Designing a minibinder against Rhizopus vacuolar protein-sorting-associated protein 25

Target sequence: MYVRQVTESTWKSQAFEWESIILSYARHKHLFRLELHNATTANSGYDIFENKKINRRLSFEALQDIIEEMVKKGTAEWEGGPKGSKTEAYLYWHTPEEWANLIWNWINETGQNDQIVTYYEIAHGELAEGQEFYDIDHNVLDKALNVLGTDEDSMGVKFFQ

Starting binder: DDDDDDDDDEEIVEMMRATVEELLRELQEVIKGDKDNDDSEEIISILLEFIIMLMLLLDDLEQ

In silico complex, binder last:
């Protein structure tokens, strides 16, 4: 009667599948943050934590455990860090390094080398419309630009808030 | 049944998981596609609804 061991193995498989669902949904919706209480409330608007046809909803505790596994893997990060409330998380459907690469490619494609580029121009500027990083969360953008900072001199670009 | 009846629930769970994995691969392909069809949103919504139904039923079966 090894219910604990079987449950843990099944749990990890379930958590992996939920991670895939969450990250795919986040990419599709351009969702950078997830507030777990709201997400697990009826009619939350997220659509991936409830199925009304079978009247089932993922619990807050189950979602929190899923996010914790994602944090261990680096595909999510708790707002307020690991000692915080664990109620809101960043969703890394692109890692900061992948975001950095997308922004780098965009700078080259739009001829912005040797210029000052503001956070506003990256997240909300007219040249950024249609880019996957449009409306990017400020904290996620900051992490991505820190990655680029190690290559900033080679690009001739300076980033300004 | 030719197979052990005690194993039927495990076989159903395995089939549901395989279905989820296949639907997730399709979902990811649609989201990452080079061209966004007028129907991409509808396809994504249908896939998510079915995937979520299977995932929530699987969660119940773990009891």
């Amino acid at each position: 009667m090894y219910v604990r061991q079987v449950t843990e193995s099944t749990w990890k498989s379930q958590a992996f599948e939920w991670e895939s669902i969450i990250l795919s949904y986040a990419r599709h919706k351009h969702l950078f943050r997830l507030e777990l209480h709201n997400a697990t409330t009826a009619n939350s608007g997220y659509d991936i934590f409830e199925n009304k046809k079978i009247n089932r909803r993922l619990s807050f505790e189950a979602l929190q455990d899923i996010i914790e596994e994602m944090v261990k893997k680096g595909t999510a990060e708790w707002e307020g860090g690991p000692k915080g409330s664990k109620t809101e998380a960043y969703l890394y459907w692109h890692t900061p390094e992948e975001w950095a690469n997308l922004i780098w490619n965009w700078i080259n494609e739009t001829g912005q080398n040797d210029q000052i580029v503001t956070y506003y121009e990256i997240a909300h500027g007219e040249l950024a419309e249609g880019q996957e990083f449009y409306d990017i969360d400020h904290n996620v953008l900051d992490k991505a630009l820190n990655v680029l900072g190690t290559d900033e001199d080679s690009m001739g670009v300076k980033f300004f808030q | 049944d030719d197979d052990d009846d005690d194993d039927d629930d495990e076989e159903i769970v395995e089939m549901m998981r395989a279905t989820v994995e296949e639907l997730l691969r399709e979902l990811q392909e649609v989201i990452k596609g080079d061209k966004d069809n007028d129907d991409s949103e509808e396809i994504i919504s249908i896939l998510l609804e079915f995937i979520i139904m299977l995932m929530l039923l699987l969660d119940d079966l773990e009891q």

All structures here are computed, and each effect on binding is a prediction from how the modelled interface was judged, not a measurement.

1. V20H alters the binder's first helix, where V20 only grazes target E17. The predicted annotation is strongly affinity-reducing. The model cannot place this variant reliably, so no contacts explain the loss; the larger, more polar histidine may simply fit poorly.

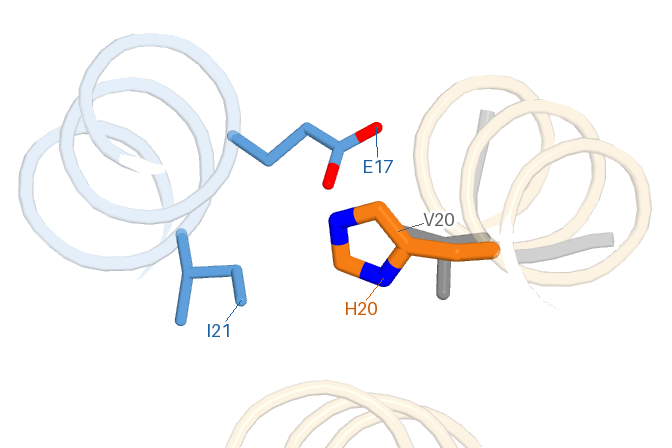
V20H near target E17 and I21, with the old side chain gray, the new one orange and target residues blue. Dashes in these pictures mark polar contacts in a single prediction; the text goes by what most predictions agree on, which may be fewer bonds.

2. I31D replaces a first-helix isoleucine lying against target S24, R27 and H28. Introducing it is expected to lower binding sharply. The aspartate hydrogen-bonds to target S24 and still meets R27, but loses H28. A new hydrogen bond apparently cannot make up for the lost nonpolar surface.

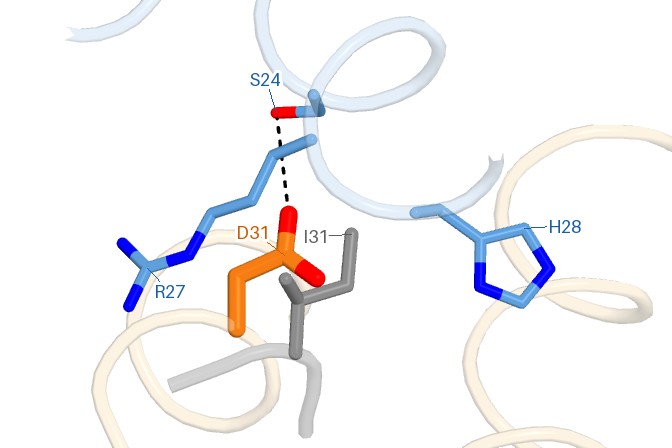
I31D beside target S24, R27 and H28.

3. E21R reverses a first-helix charge that sits close to the like-charged target E17. The swap strengthens predicted binding. R21 forms a salt bridge with target E17, while binder R17 gives up its own. Replacing repulsion with attraction probably explains the gain, and this variant becomes the running best.

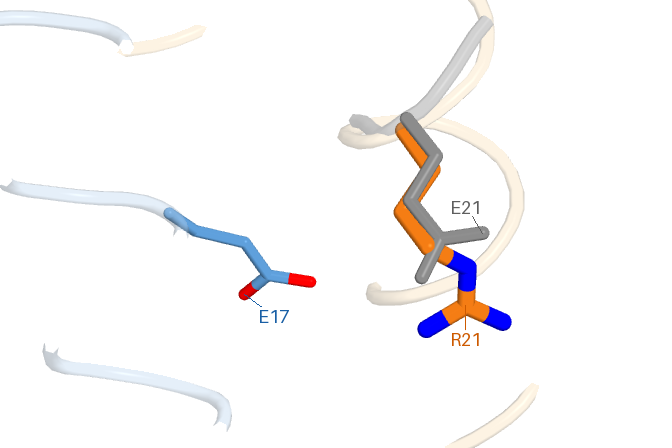
E21R beside target E17.

4. E62D shortens a residue at the end of the second helix that hydrogen-bonds to target Q14. Carrying it, the binder is predicted to bind about as well as the running best. D62 rests against target T10 instead, suggesting that the hydrogen bond is dispensable. E62 stays.

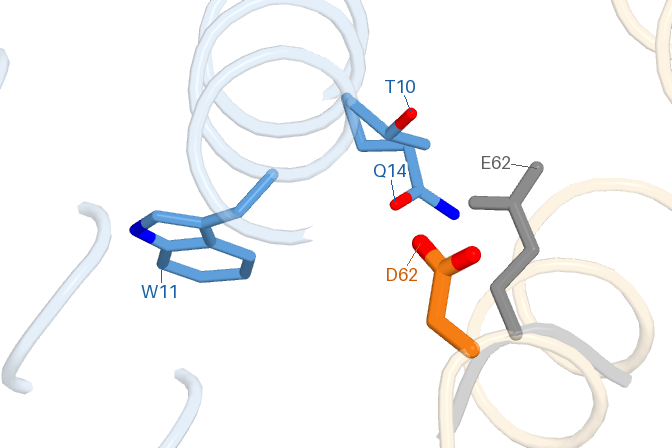
E62D with target T10, W11 and Q14.

5. R21K exchanges the arginine that pairs with target E17 for another cation. The computed annotation is affinity-neutral. Lysine merely brushes target S13 and E17, so removing the original repulsion may matter more than forming the salt bridge. R21 stays.

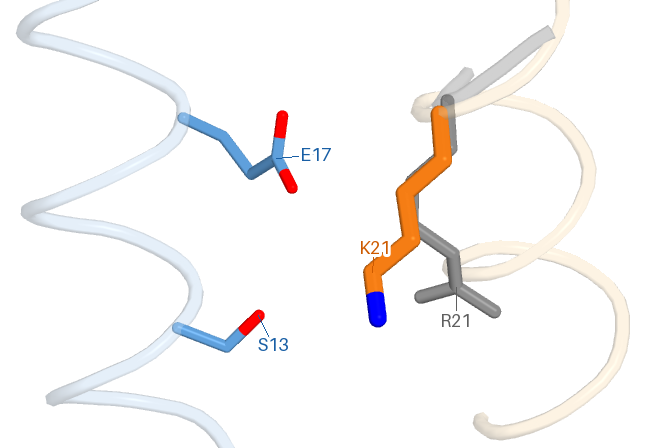
R21K near target S13 and E17.

6. R17E and L24M come together in the first helix, where R17 hydrogen-bonds to target S13 and L24 contacts target E17, S20 and I21. Introducing both should leave predicted binding intact. The new glutamate hardly reaches the target, while methionine keeps target S20 and I21. The lost contacts seem inessential, although the two effects could offset each other. Neither swap is kept.

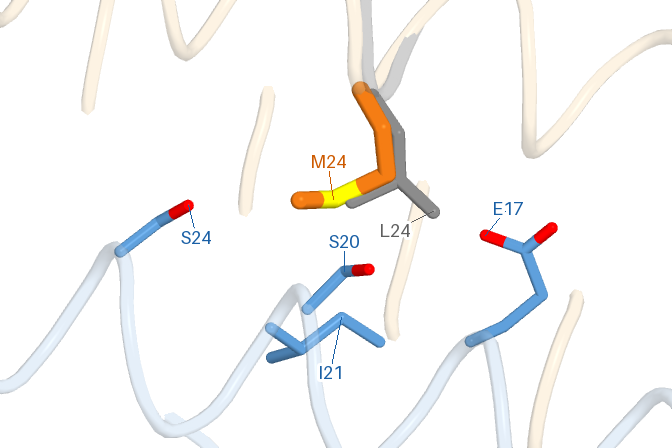
L24M with target E17, S20, I21 and S24.

7. L56E puts a charge in the second helix, where leucine nestles against target W18, E50, R56 and L58. It greatly weakens modelled binding. The glutamate leaves those partners for target Y2, and contacts shift along both binder helices. This largely nonpolar site probably resists burying a carboxylate, particularly near target E50.

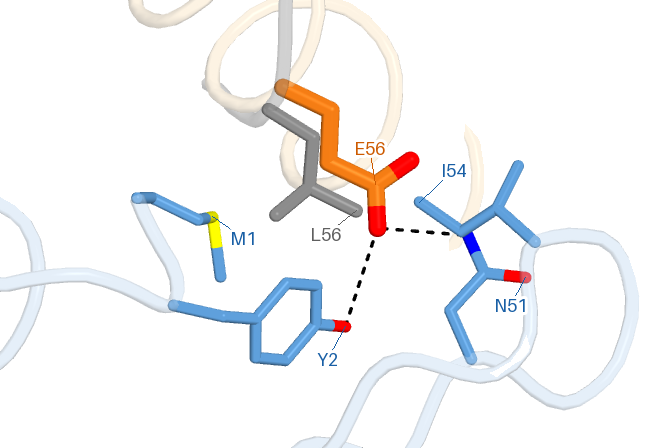
L56E with target M1, Y2, N51 and I54, the old binder overlaid on the new pose.

8. K32A and L48F are made together. First-helix K32 has no lasting target contact in the running best, while second-helix L48 touches target Y25 and I48. Carrying both, the binder is improved in predicted binding. A32 stays clear of the target, whereas F48 keeps the leucine's partners and adds target I21 and S24. Fuller hydrophobic packing is a plausible reason, but neither swap is tested alone. Both enter the running best.

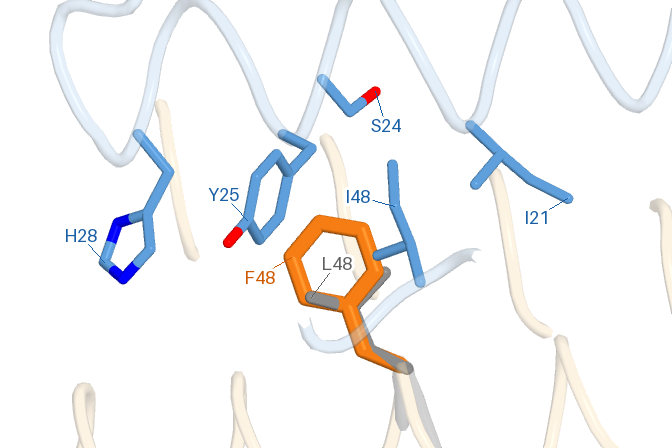
L48F among target I21, S24, Y25, H28 and I48.

9. L27F enlarges a first-helix residue that just skims target S24. Its predicted annotation is affinity-reducing. The ring reaches target S24 and Y25, but binder F48 loses target S24, and binder I52 loses target I21. The added bulk seems to crowd established packing, so L27 stays.

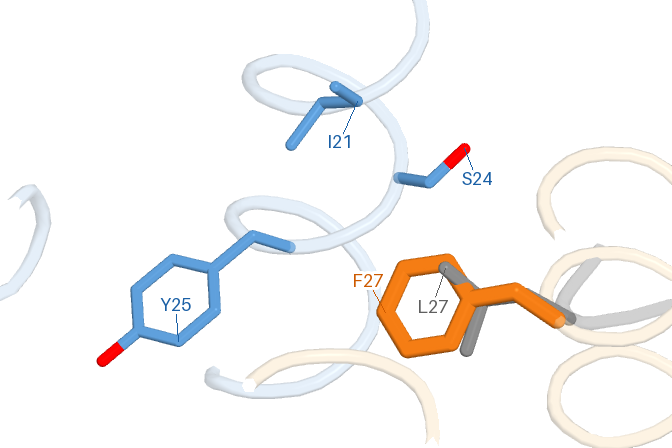
L27F near target I21, S24 and Y25.

10. E10A and E62Q remove a negative charge from each helix. E10 has no consistent partner, and E62 now lies against target T10. Introducing the pair is expected to leave binding much as it is. A10 remains off the interface and Q62 lightly touches target T10 and Q14, so both charges look peripheral. The running best stands.

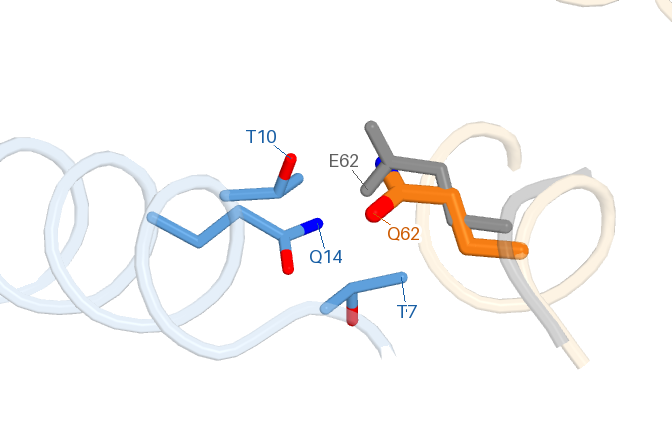
E62Q near target T7, T10 and Q14.

11. D6E lengthens an acidic residue near the binder's N-terminus that glances off target Y2. It leaves computed binding essentially unchanged. E6 makes equally faint contact with target R4, suggesting little role for this position. The swap is dropped.

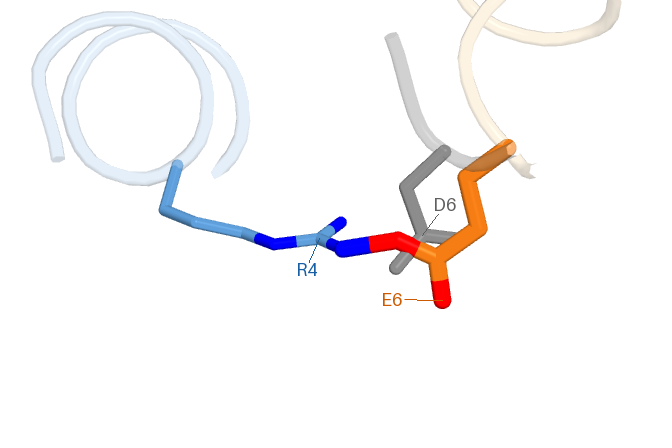
D6E near target R4.

12. L24M now comes alone, replacing the leucine against target E17, S20 and I21. Carrying it, the binder is predicted to be roughly level with the running best. Methionine again holds target S20 and I21 without E17. Either flexible nonpolar chain seems adequate, and L24 stays.

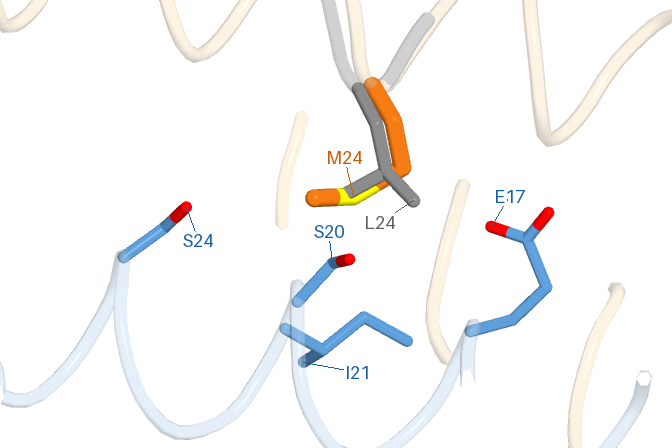
L24M beside target E17, S20, I21 and S24.

13. I31A and I52A trim an isoleucine on each helix. I31 covers target S24, R27 and H28, and I52 covers target W18, I21 and I48. The pair's predicted annotation is affinity-reducing. A31 falls out of contact, and A52 retains only target I48. Lost packing is the likely cause, though the cost cannot be divided between the swaps. Both isoleucines stay.

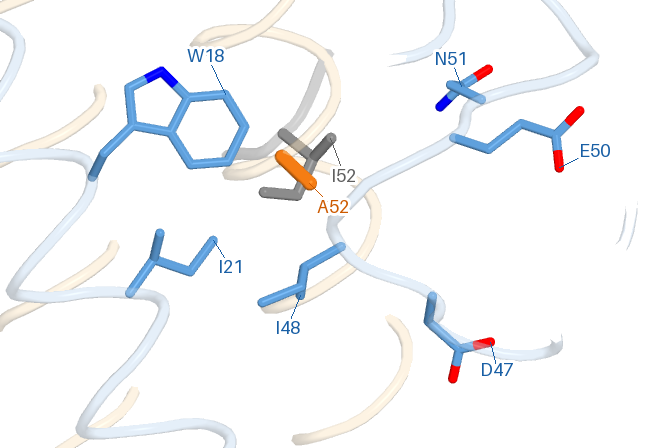
I52A with target W18, I21, D47, I48, E50 and N51.

14. E62Q, on its own, neutralizes the glutamate next to target T10. Introducing it will, by prediction, leave binding about the same. Q62 keeps target T10 and hydrogen-bonds to Q14. As with E62D, this bond seems to count for little, and the swap is not adopted.

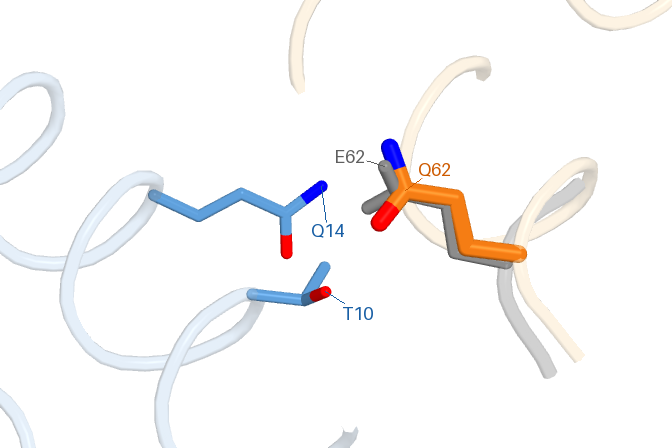
E62Q beside target T10 and Q14.

15. F48A removes the ring that sits among target I21, S24, Y25 and I48. This weakens predicted binding. Alanine keeps only a faint touch on target I21, presumably leaving the patch unfilled. F48 stays: the result supports a large side chain here, though it does not separate the swaps of variant 8.

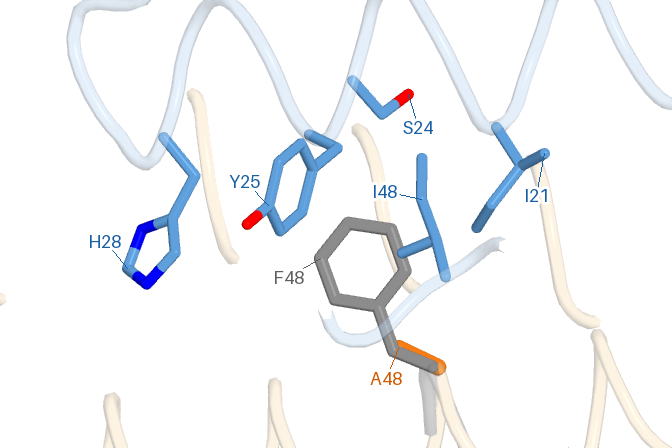
F48A among target I21, S24, Y25, H28 and I48.

16. I52W puts the largest side chain where isoleucine meets target W18, I21 and I48. Carrying it, the binder is severely impaired in predicted binding relative to the running best. Tryptophan loses target I21 and spreads onto F49, E50 and N51. Meanwhile binder M53 and L57 lose target I54, and binder L56 loses target W18. The indole appears too big, prying its neighbours away, so I52 stays.

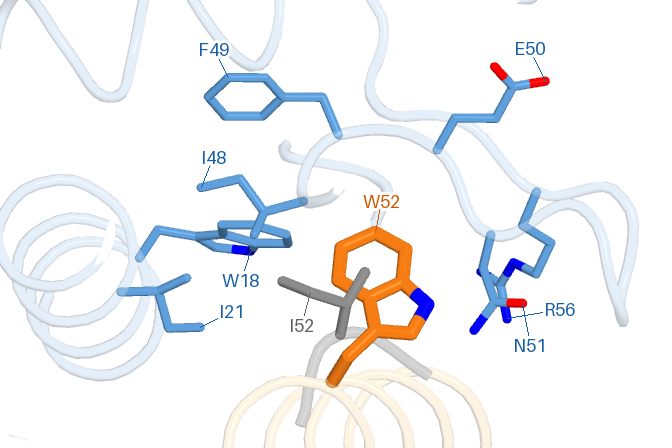
I52W with target W18, I21 and the I48 to N51 loop segment.

17. L56F introduces a ring where leucine currently contacts target W18, E50, N51 and R56. The predicted annotation is affinity-enhancing. F56 keeps target W18, N51 and R56, drops E50, and gains I54, R57 and L58. The site that disfavored glutamate seems to have room for a larger hydrophobic group, and the swap is kept.

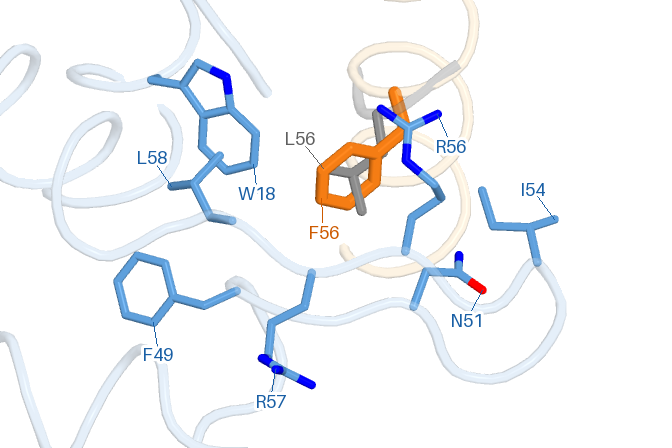
L56F among target W18, N51, I54, R56 and L58.

This last variant is the overall best. It carries E21R, K32A, L48F and L56F, and is predicted to bind far better than the starting design, with a confidently modelled interface.

Final binder: DDDDDDDDDEEIVEMMRATVRELLRELQEVIAGDKDNDDSEEIISILFEFIIMLMFLLDDLEQ

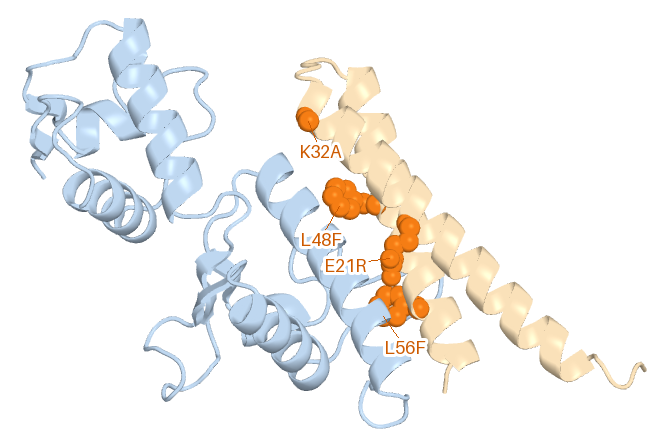
The final complex, with the target pale blue, the binder pale orange and side chains that differ from the start as orange spheres.

For this target, the predictions favor a hydrophobic second-helix face with side chains sized to each site. Binder position 48 suits phenylalanine against target I21, Y25 and I48, and position 56 suits phenylalanine between target W18 and the I54 to L58 loop. Between them, position 52 prefers the more compact isoleucine. On the first helix, they favor isoleucine at 31 against target H28, valine at 20, leucine at 27, leucine or methionine at 24, and arginine or lysine at 21, facing target E17.

They argue against acidic residues at binder positions 21, 31 and 56, histidine at 20, and large rings at 27 and 52. Alanine is also disfavored at 48, and at 31 and 52 together. Positions 6, 10 and 62 tolerate the swaps tried but offer no predicted gain.